User: One valine of the target protein RcsB sits between stretches of strand, where the CDR1 and CDR3 loops of a designed nanobody converge. How do mutations in the nanobody change this interface?

The RcsB sequence: MNNMNVIIADDHPIVLFGIRKSLEQIEWVNVVGEFEDSTALINNLPKLDAHVLITDLSMPGDKYGDS

The starting nanobody: QVQLVESGGGLVQAGGSLRLSCAASGRNSYFVRMGWFRQAPGKERESVAAIYSASGRTHYADSVKGRFTISRDNSKNTVYLQMNSLKPEDTAVYYCAAIRRITSSGLDTYDYWGQGTQVTVSS

Folding the sequences together gives this model.
């Protein structure tokens, strides 16, 4: 089974912690990046081999995390 | 649990070569960055070399540039350190280390460490 590399982004650290803990229960998912702001996300994207970006999960319409 | 296991250490004469290997095993063994550190008796542990998984970019300590080469084999989830022109001052325990993820804090803290392999260079 191929692993899925995931980046998570949200400007609330406790949300990121919750998402990461949920994803860590999934054997074939790797959380390779965890970012609280879009600048850090964009600057580090070249260092990451990510398949999926998860952002703005808990506060839709109030975030500007893009991929 | 993720485990990093080093091998390839040993005793070698000055001017000689060794190749260290670091195999990652266990669940969730993908790492965004892997590297080698070393610690000589009575000294602080120091960075030797590092490699990023996505880009393949490498970094070396000044004391080993031109003599050591870090590389990885994506098919085996293994990282190597080719050590040429060895000197007695390269004597140390060599540790493989890895970072699972990059975070906004900007602190690239290696969270996973092997148990180490001894390298001894005799004069």
């Amino acid at each position: 089974m191929n692993n899925m590399n995931v980046i998570i982004a949200d400007d609330h650290p406790i949300v990121l912690f919750g998402i990461r803990k949920s994803l860590e229960q999934i054997e074939w998912v790797n959380v390779v990046g965890e970012f609280e702001d879009s600048t850090a996300l964009i600057n580090n994207l070249p260092k990451l081999d990510a398949h999926v970006l998860i952002t703005d999960l808990s506060m839709p319409g109030d975030k500007y995390g893009d991929s | 649990q993720v485990q990093l296991v080093e091998s390839g250490g040993g005793l070698v004469q000055a001017g000689g070569s060794l190749r260290l290997s670091c195999a990652a095993s266990g669940r969730n063994s993908y790492f965004v960055r892997m590297g080698w550190f070393r610690q000589a008796p009575g000294k602080e542990r120091e960075s030797v070399a590092a490699i990023y998984s996505a880009s393949g970019r490498t970094h070396y300590a000044d004391s080993v540039k031109g003599r050591f080469t870090i590389s990885r084999d994506n098919s085996k989830n293994t990282v190597y350190l080719q050590m040429n022109s060895l000197k007695p001052e390269d004597t140390a325990v060599y540790y493989c280390a890895a970072i699972r993820r990059i975070t906004s804090s900007g602190l690239d803290t290696y969270d996973y460490w092997g148990q180490g392999t001894q390298v001894t260079v005799s004069s």

Advisor: That valine is the target's V32. Numbering runs sequentially along each chain, with no antibody scheme. All structures and effects here come from computation, not measurement. Each mutant is built on and compared with the best design so far, the incumbent.

User: What does A54G/G106S/L107G do to the nanobody?

Advisor: A54, in CDR2, rests against the target's L48 and D49, while G106 and L107 in CDR3 make no lasting contact. The mutant comes out ahead in the prediction and becomes the incumbent. G54 only grazes the target's K47 and D49, positions 106 and 107 stay clear, and the binder's I102 loses contact with K47. The contacts don't explain the gain, and no single mutation can take the credit.

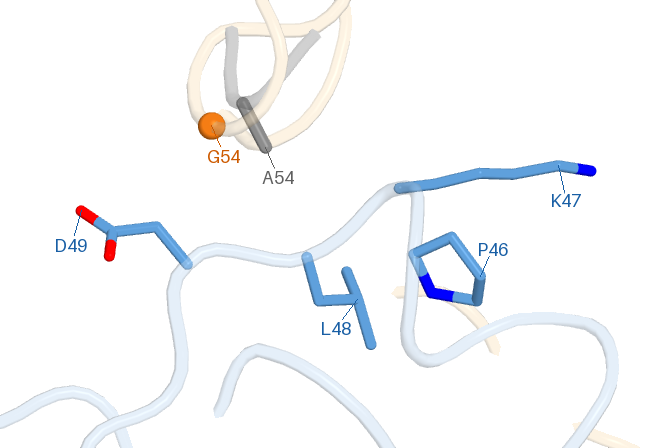
A54G near target P46, K47, L48 and D49, with the old side chain gray, the new one orange and target residues blue. In every panel, a dashed line is a polar contact in that particular model; the description keeps to bonds found in a majority of the models.

User: What about V32P in CDR1?

Advisor: The binder's V32 lies against the target's V32 and L48. Proline is predicted to impair binding, so valine stays. Both contacts persist, but the binder's Y30 trades packing against target N30 for a backbone hydrogen bond, and its T103 leaves target E34. The rigid ring may shift how the loops sit.

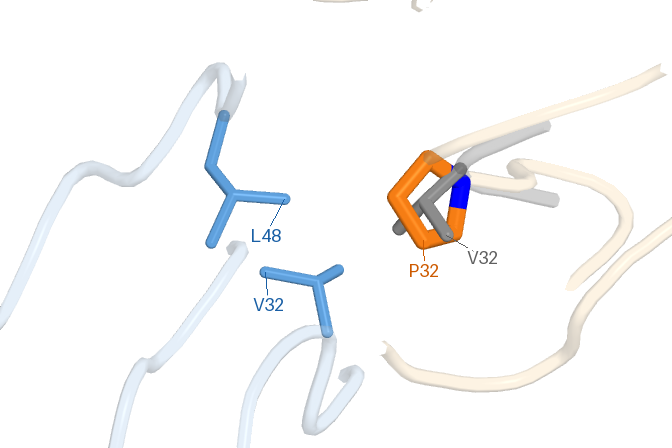
V32P beside the target's V32 and L48.

User: And R101L in CDR3?

Advisor: R101 forms a salt bridge with the target's E24, hydrogen-bonds to the V31 backbone, and lies along V31, V32 and the similarly charged R20. The calculation disfavors leucine, and it is dropped. L101 touches target V31, V32 and G33 but can make neither polar interaction. Those probably outweigh any repulsion from R20.

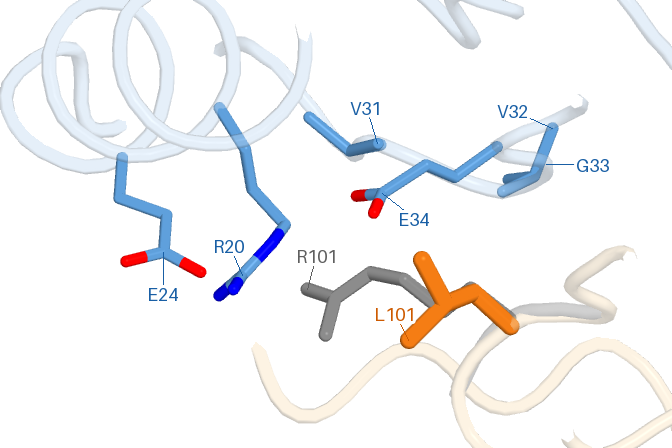
R101L with target R20, E24 and V31 through E34.

User: How does D108E fare?

Advisor: D108, in CDR3, has no stable contact with RcsB. The mutation is predicted to stabilize the complex and joins the incumbent. E108 forms a salt bridge with the target's K47, and the binder's I102 regains its contact with that lysine. The extra methylene likely brings the carboxylate within reach.

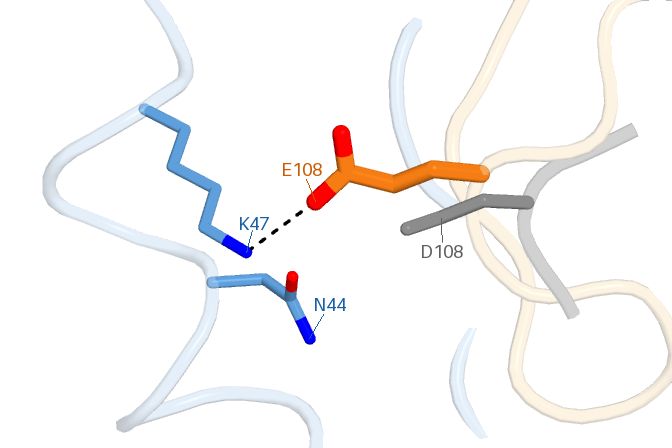
D108E near target N44 and K47.

User: What happens with Y52P/I102L/S104R?

Advisor: Y52, in CDR2, leans on the target's K47. In CDR3, I102 pairs its backbone with target V32 and E34 and nestles among F35, N44, K47 and L48. S104 also pairs with the E34 backbone, hydrogen-bonds to that of E36, and touches F35 and E36. This mutant falls far behind in the prediction and is discarded. No reliable binding arrangement emerges, so the loss cannot be traced to one mutation.

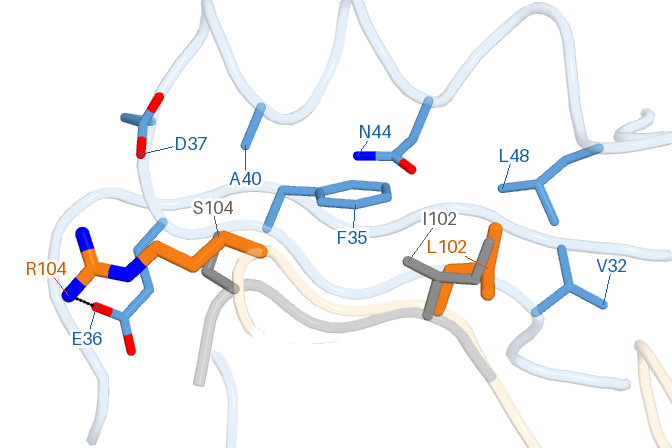
I102L and S104R amid target V32, F35, E36, D37, A40, N44 and L48.

User: And G54T/R101S/I102S?

Advisor: G54 just brushes the target's D49, R101 bridges to E24, and I102 occupies the patch around F35 and L48. The calculation strongly disfavors the combination, leaving the incumbent in place. The model cannot place this nanobody with confidence. Shrinking neighboring CDR3 side chains plausibly removes both charge pairing and hydrophobic burial, though the mutations' effects can't be separated.

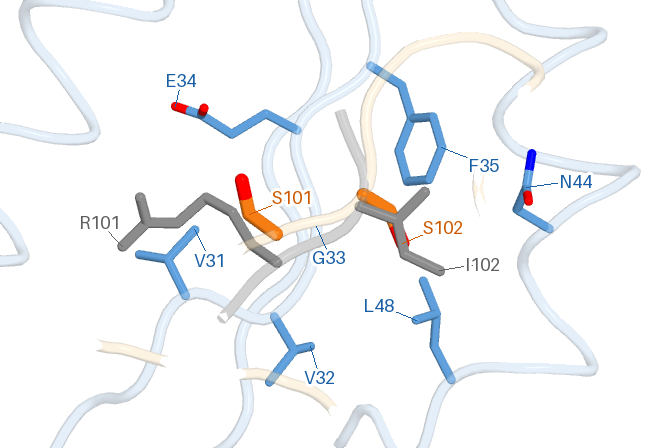
I102S and R101S with target V31 through F35, N44 and L48.

User: What does T103V do?

Advisor: T103, in CDR3, sits against the target's E34. Valine is expected to reduce affinity and isn't kept. It hardly reaches E34, and the binder's S104 stops packing against target E36. Valine has nearly threonine's shape, so the hydroxyl may be what suits this acidic surface.

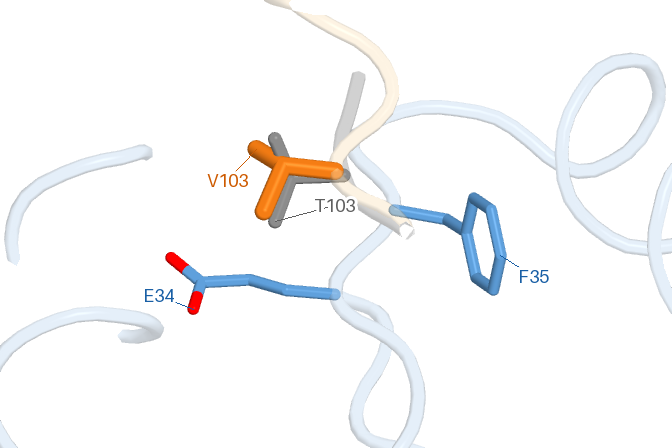
T103V beside target E34 and F35.

User: How about R100H?

Advisor: R100, in CDR3, only skims the target's V31 and V32. The mutant comes out behind in the prediction, so arginine remains. Histidine skims the same residues, but the binder's V32, I102 and S104 lose contact with target V32, K47 and F35, respectively, while its S55 picks up K47. R100 may help position the loops.

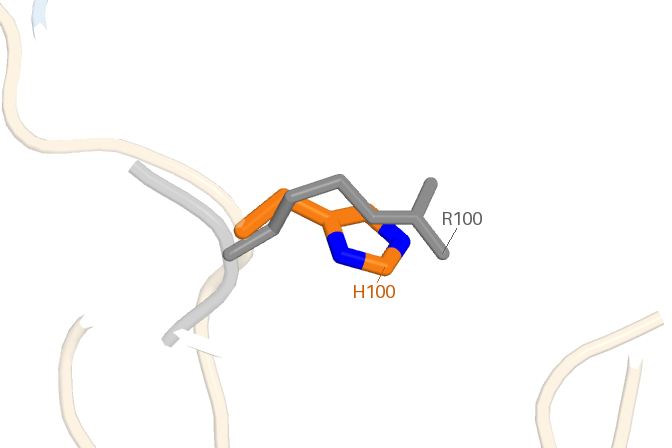
R100H, with no target residue near enough to be drawn.

User: And Y30S in CDR1?

Advisor: In the incumbent, Y30 hydrogen-bonds to the target's N5 and spreads across N5, N30 and V32. Serine is predicted to destabilize the complex severely and is set aside. Only the N30 contact survives. Serine also has a hydroxyl, but presumably lacks the reach and breadth to cover this surface.

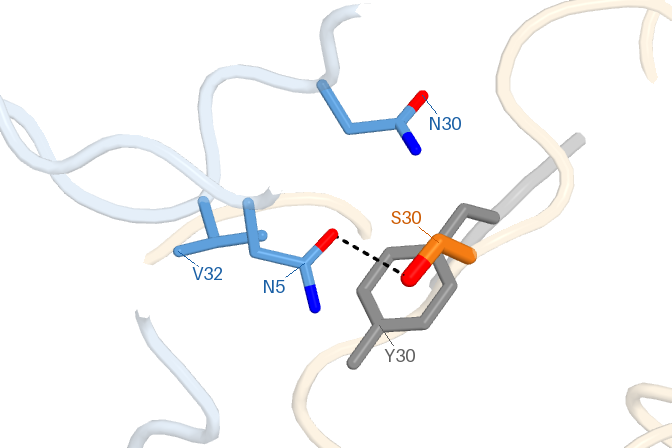
Y30S with target N5, N30 and V32.

User: What comes of Y110F?

Advisor: Y110, in CDR3, makes no persistent contact with the target. The calculation favors phenylalanine, making this mutant the incumbent. F110 doesn't engage RcsB either, so the contacts offer no explanation. An effect on the loop's own shape is possible.

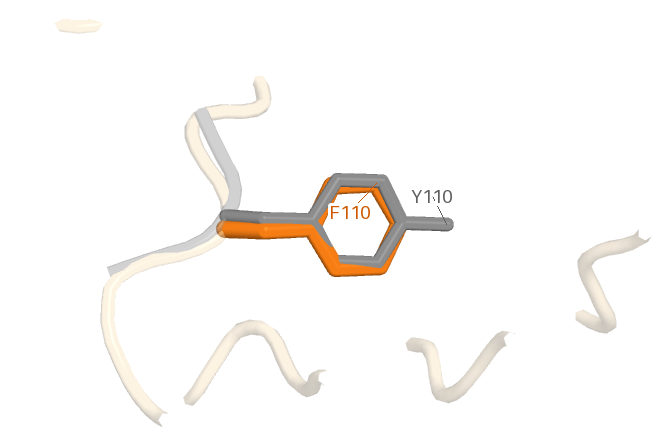
Y110F, with no target residue within drawing range.

User: And M34R?

Advisor: The binder's M34, in CDR1, has no regular contact with RcsB. Predicted binding is essentially unchanged, and methionine stays. Arginine finds no target partner either, which may be why the swap barely registers.

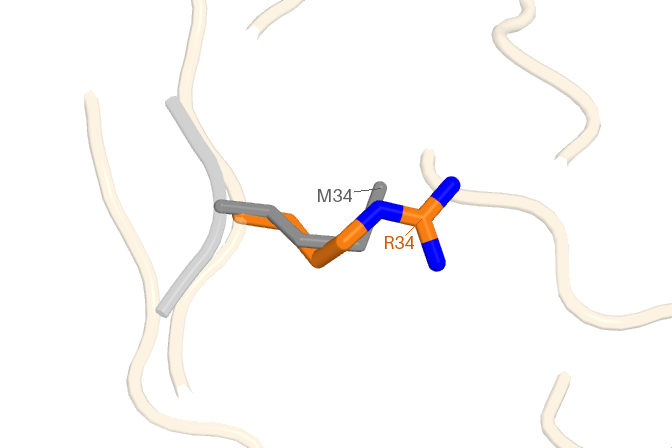
M34R, with no target residue close enough to show.

User: What does Y52E do?

Advisor: Y52 lies against the target's K47. Glutamate is predicted to impair binding greatly and is not adopted. It makes only glancing contact with K47 and no salt bridge. The ring probably gives the lysine's long carbon chain a surface to rest on, which opposite charge alone cannot replace.

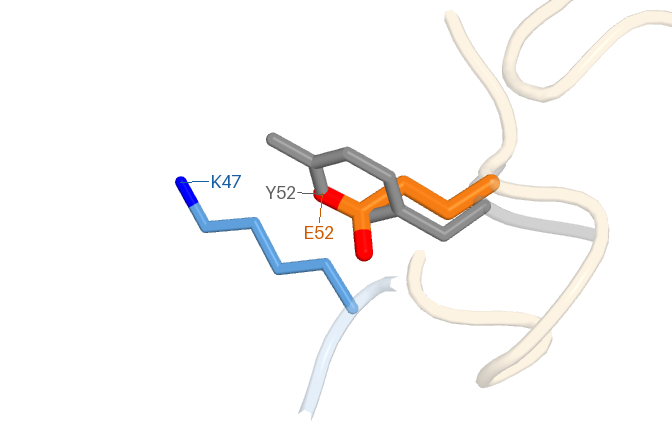
Y52E beside target K47.

User: How does I102K fare?

Advisor: I102 pairs with the target's backbone and tucks its side chain among F35, N44, K47 and L48. Lysine is expected to reduce affinity sharply, so isoleucine stays. No dependable pose is found. A positive charge is likely costly in a largely hydrophobic patch already bordered by K47.

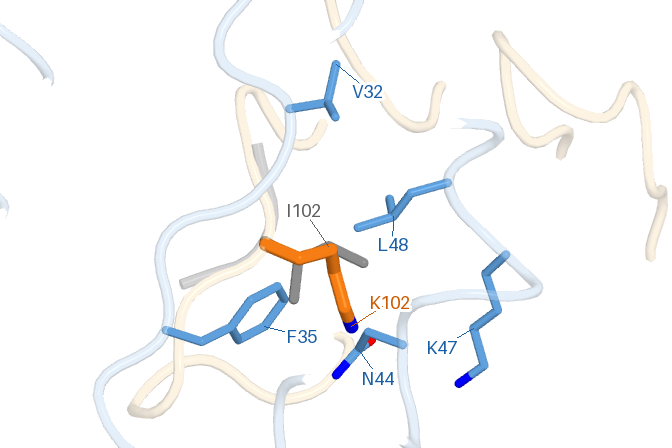
I102K among target V32, F35, N44, K47 and L48.

User: And Y52D?

Advisor: This again replaces the tyrosine resting on target K47. The mutant is disfavored by the calculation and dropped. D52 keeps no consistent target contact, so both acids suggest that the ring's packing matters here. The contacts don't explain why aspartate costs less than glutamate.

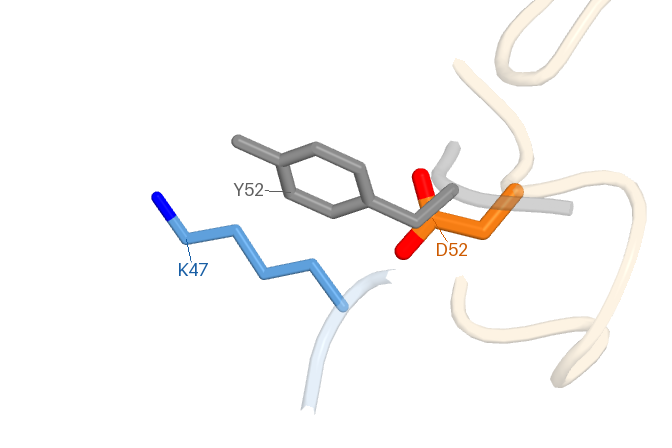
Y52D near target K47.

User: What about S104W?

Advisor: S104 hydrogen-bonds to the target backbone at E34 and E36 and touches F35 and E36. Tryptophan comes out far behind in the prediction and is discarded. It keeps the E34 pairing and the packing, even adding contact with target A40 and a hydrogen bond to D37, but loses the bond to the E36 backbone. That bond, or serine's small size, seems worth more than the added contacts.

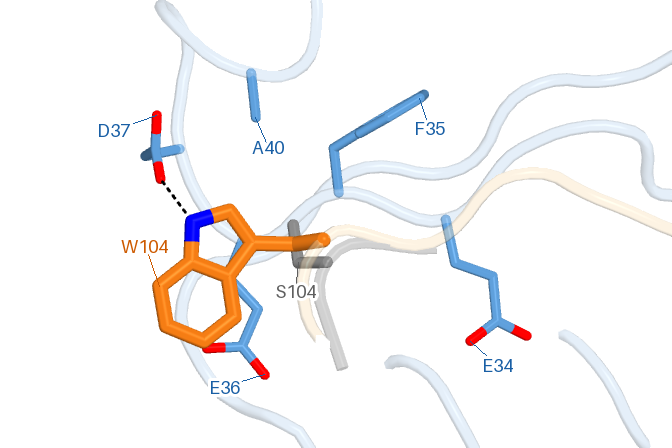
W104 replacing S104 beside target E34 through D37 and A40.

User: And V32P/S53T/F110Y?

Advisor: The binder's V32 touches target V32 and L48, while S53 in CDR2 and F110 have no settled contacts. The mutant is predicted to destabilize the complex greatly, and the incumbent stands. P32 keeps valine's partners, and T53 and Y110 gain none. The binder's S55 engages target K47, but its Y30, I102 and T103 lose packing against N30, K47 and E34, respectively. P32 and Y110 each trail their alternatives in separate predictions, so their costs may add; the role of S53T is unknown.

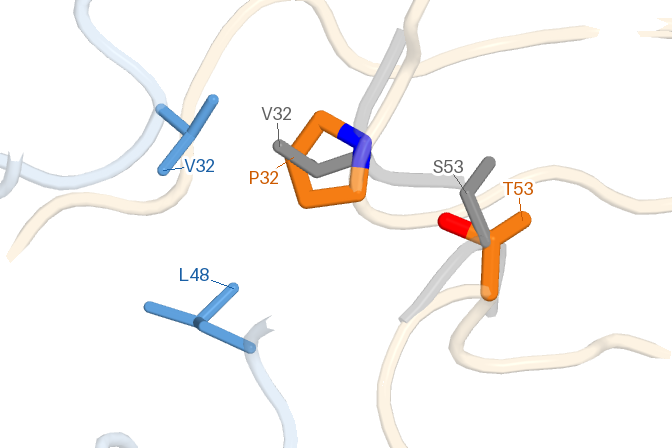
V32P and S53T with the target's V32 and L48.

User: What does T103I do?

Advisor: T103 contacts the target's E34. Isoleucine is predicted to impair binding and isn't kept. It still packs against E34, but the binder's S104 loses its packing with target E36, as it does with valine. Both results suggest that threonine's hydroxyl helps seat this stretch of CDR3.

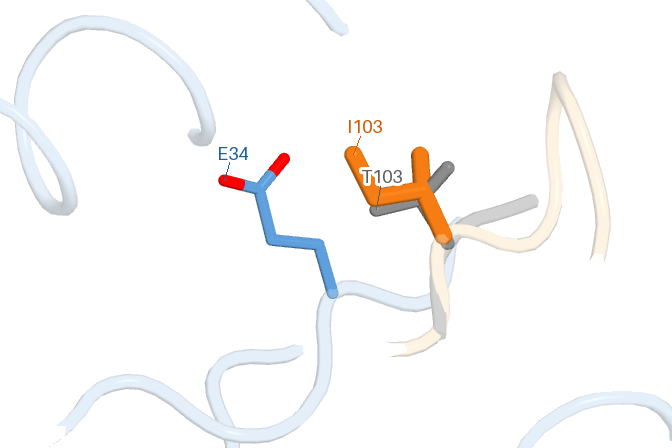
T103I beside target E34.

User: Which design is best overall, and what does this target want?

Advisor: The best carries A54G/G106S/L107G/D108E/Y110F. It comes out far ahead of the start in the prediction, with a confidently modelled interface, though real binding is unknown.

Its sequence: QVQLVESGGGLVQAGGSLRLSCAASGRNSYFVRMGWFRQAPGKERESVAAIYSGSGRTHYADSVKGRFTISRDNSKNTVYLQMNSLKPEDTAVYYCAAIRRITSSSGETFDYWGQGTQVTVSS

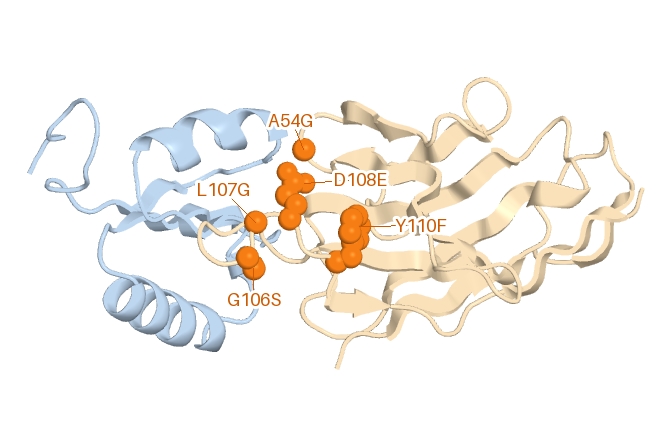
The whole final complex, with RcsB pale blue, the nanobody pale orange and side chains that differ from the start as orange spheres.

The predictions favor a CDR3 that pairs its backbone with the target's V32 to E36 stretch. The binder needs a long cation at 101 to reach target E24, hydrophobic isoleucine at 102 against F35 and L48, and small hydroxyl-bearing residues at 103 and 104. Around this core, they favor binder Y30 and V32 covering the target's V32, and target K47 met by the ring of Y52 and an acid of glutamate's length at 108. Binder R100 and F110 are also preferred, despite little or no direct contact.

The calculations argue against a positive charge at binder position 102, leucine at 101, purely hydrophobic side chains at 103, bulk at 104, serine at 30, proline at 32 and acids at 52.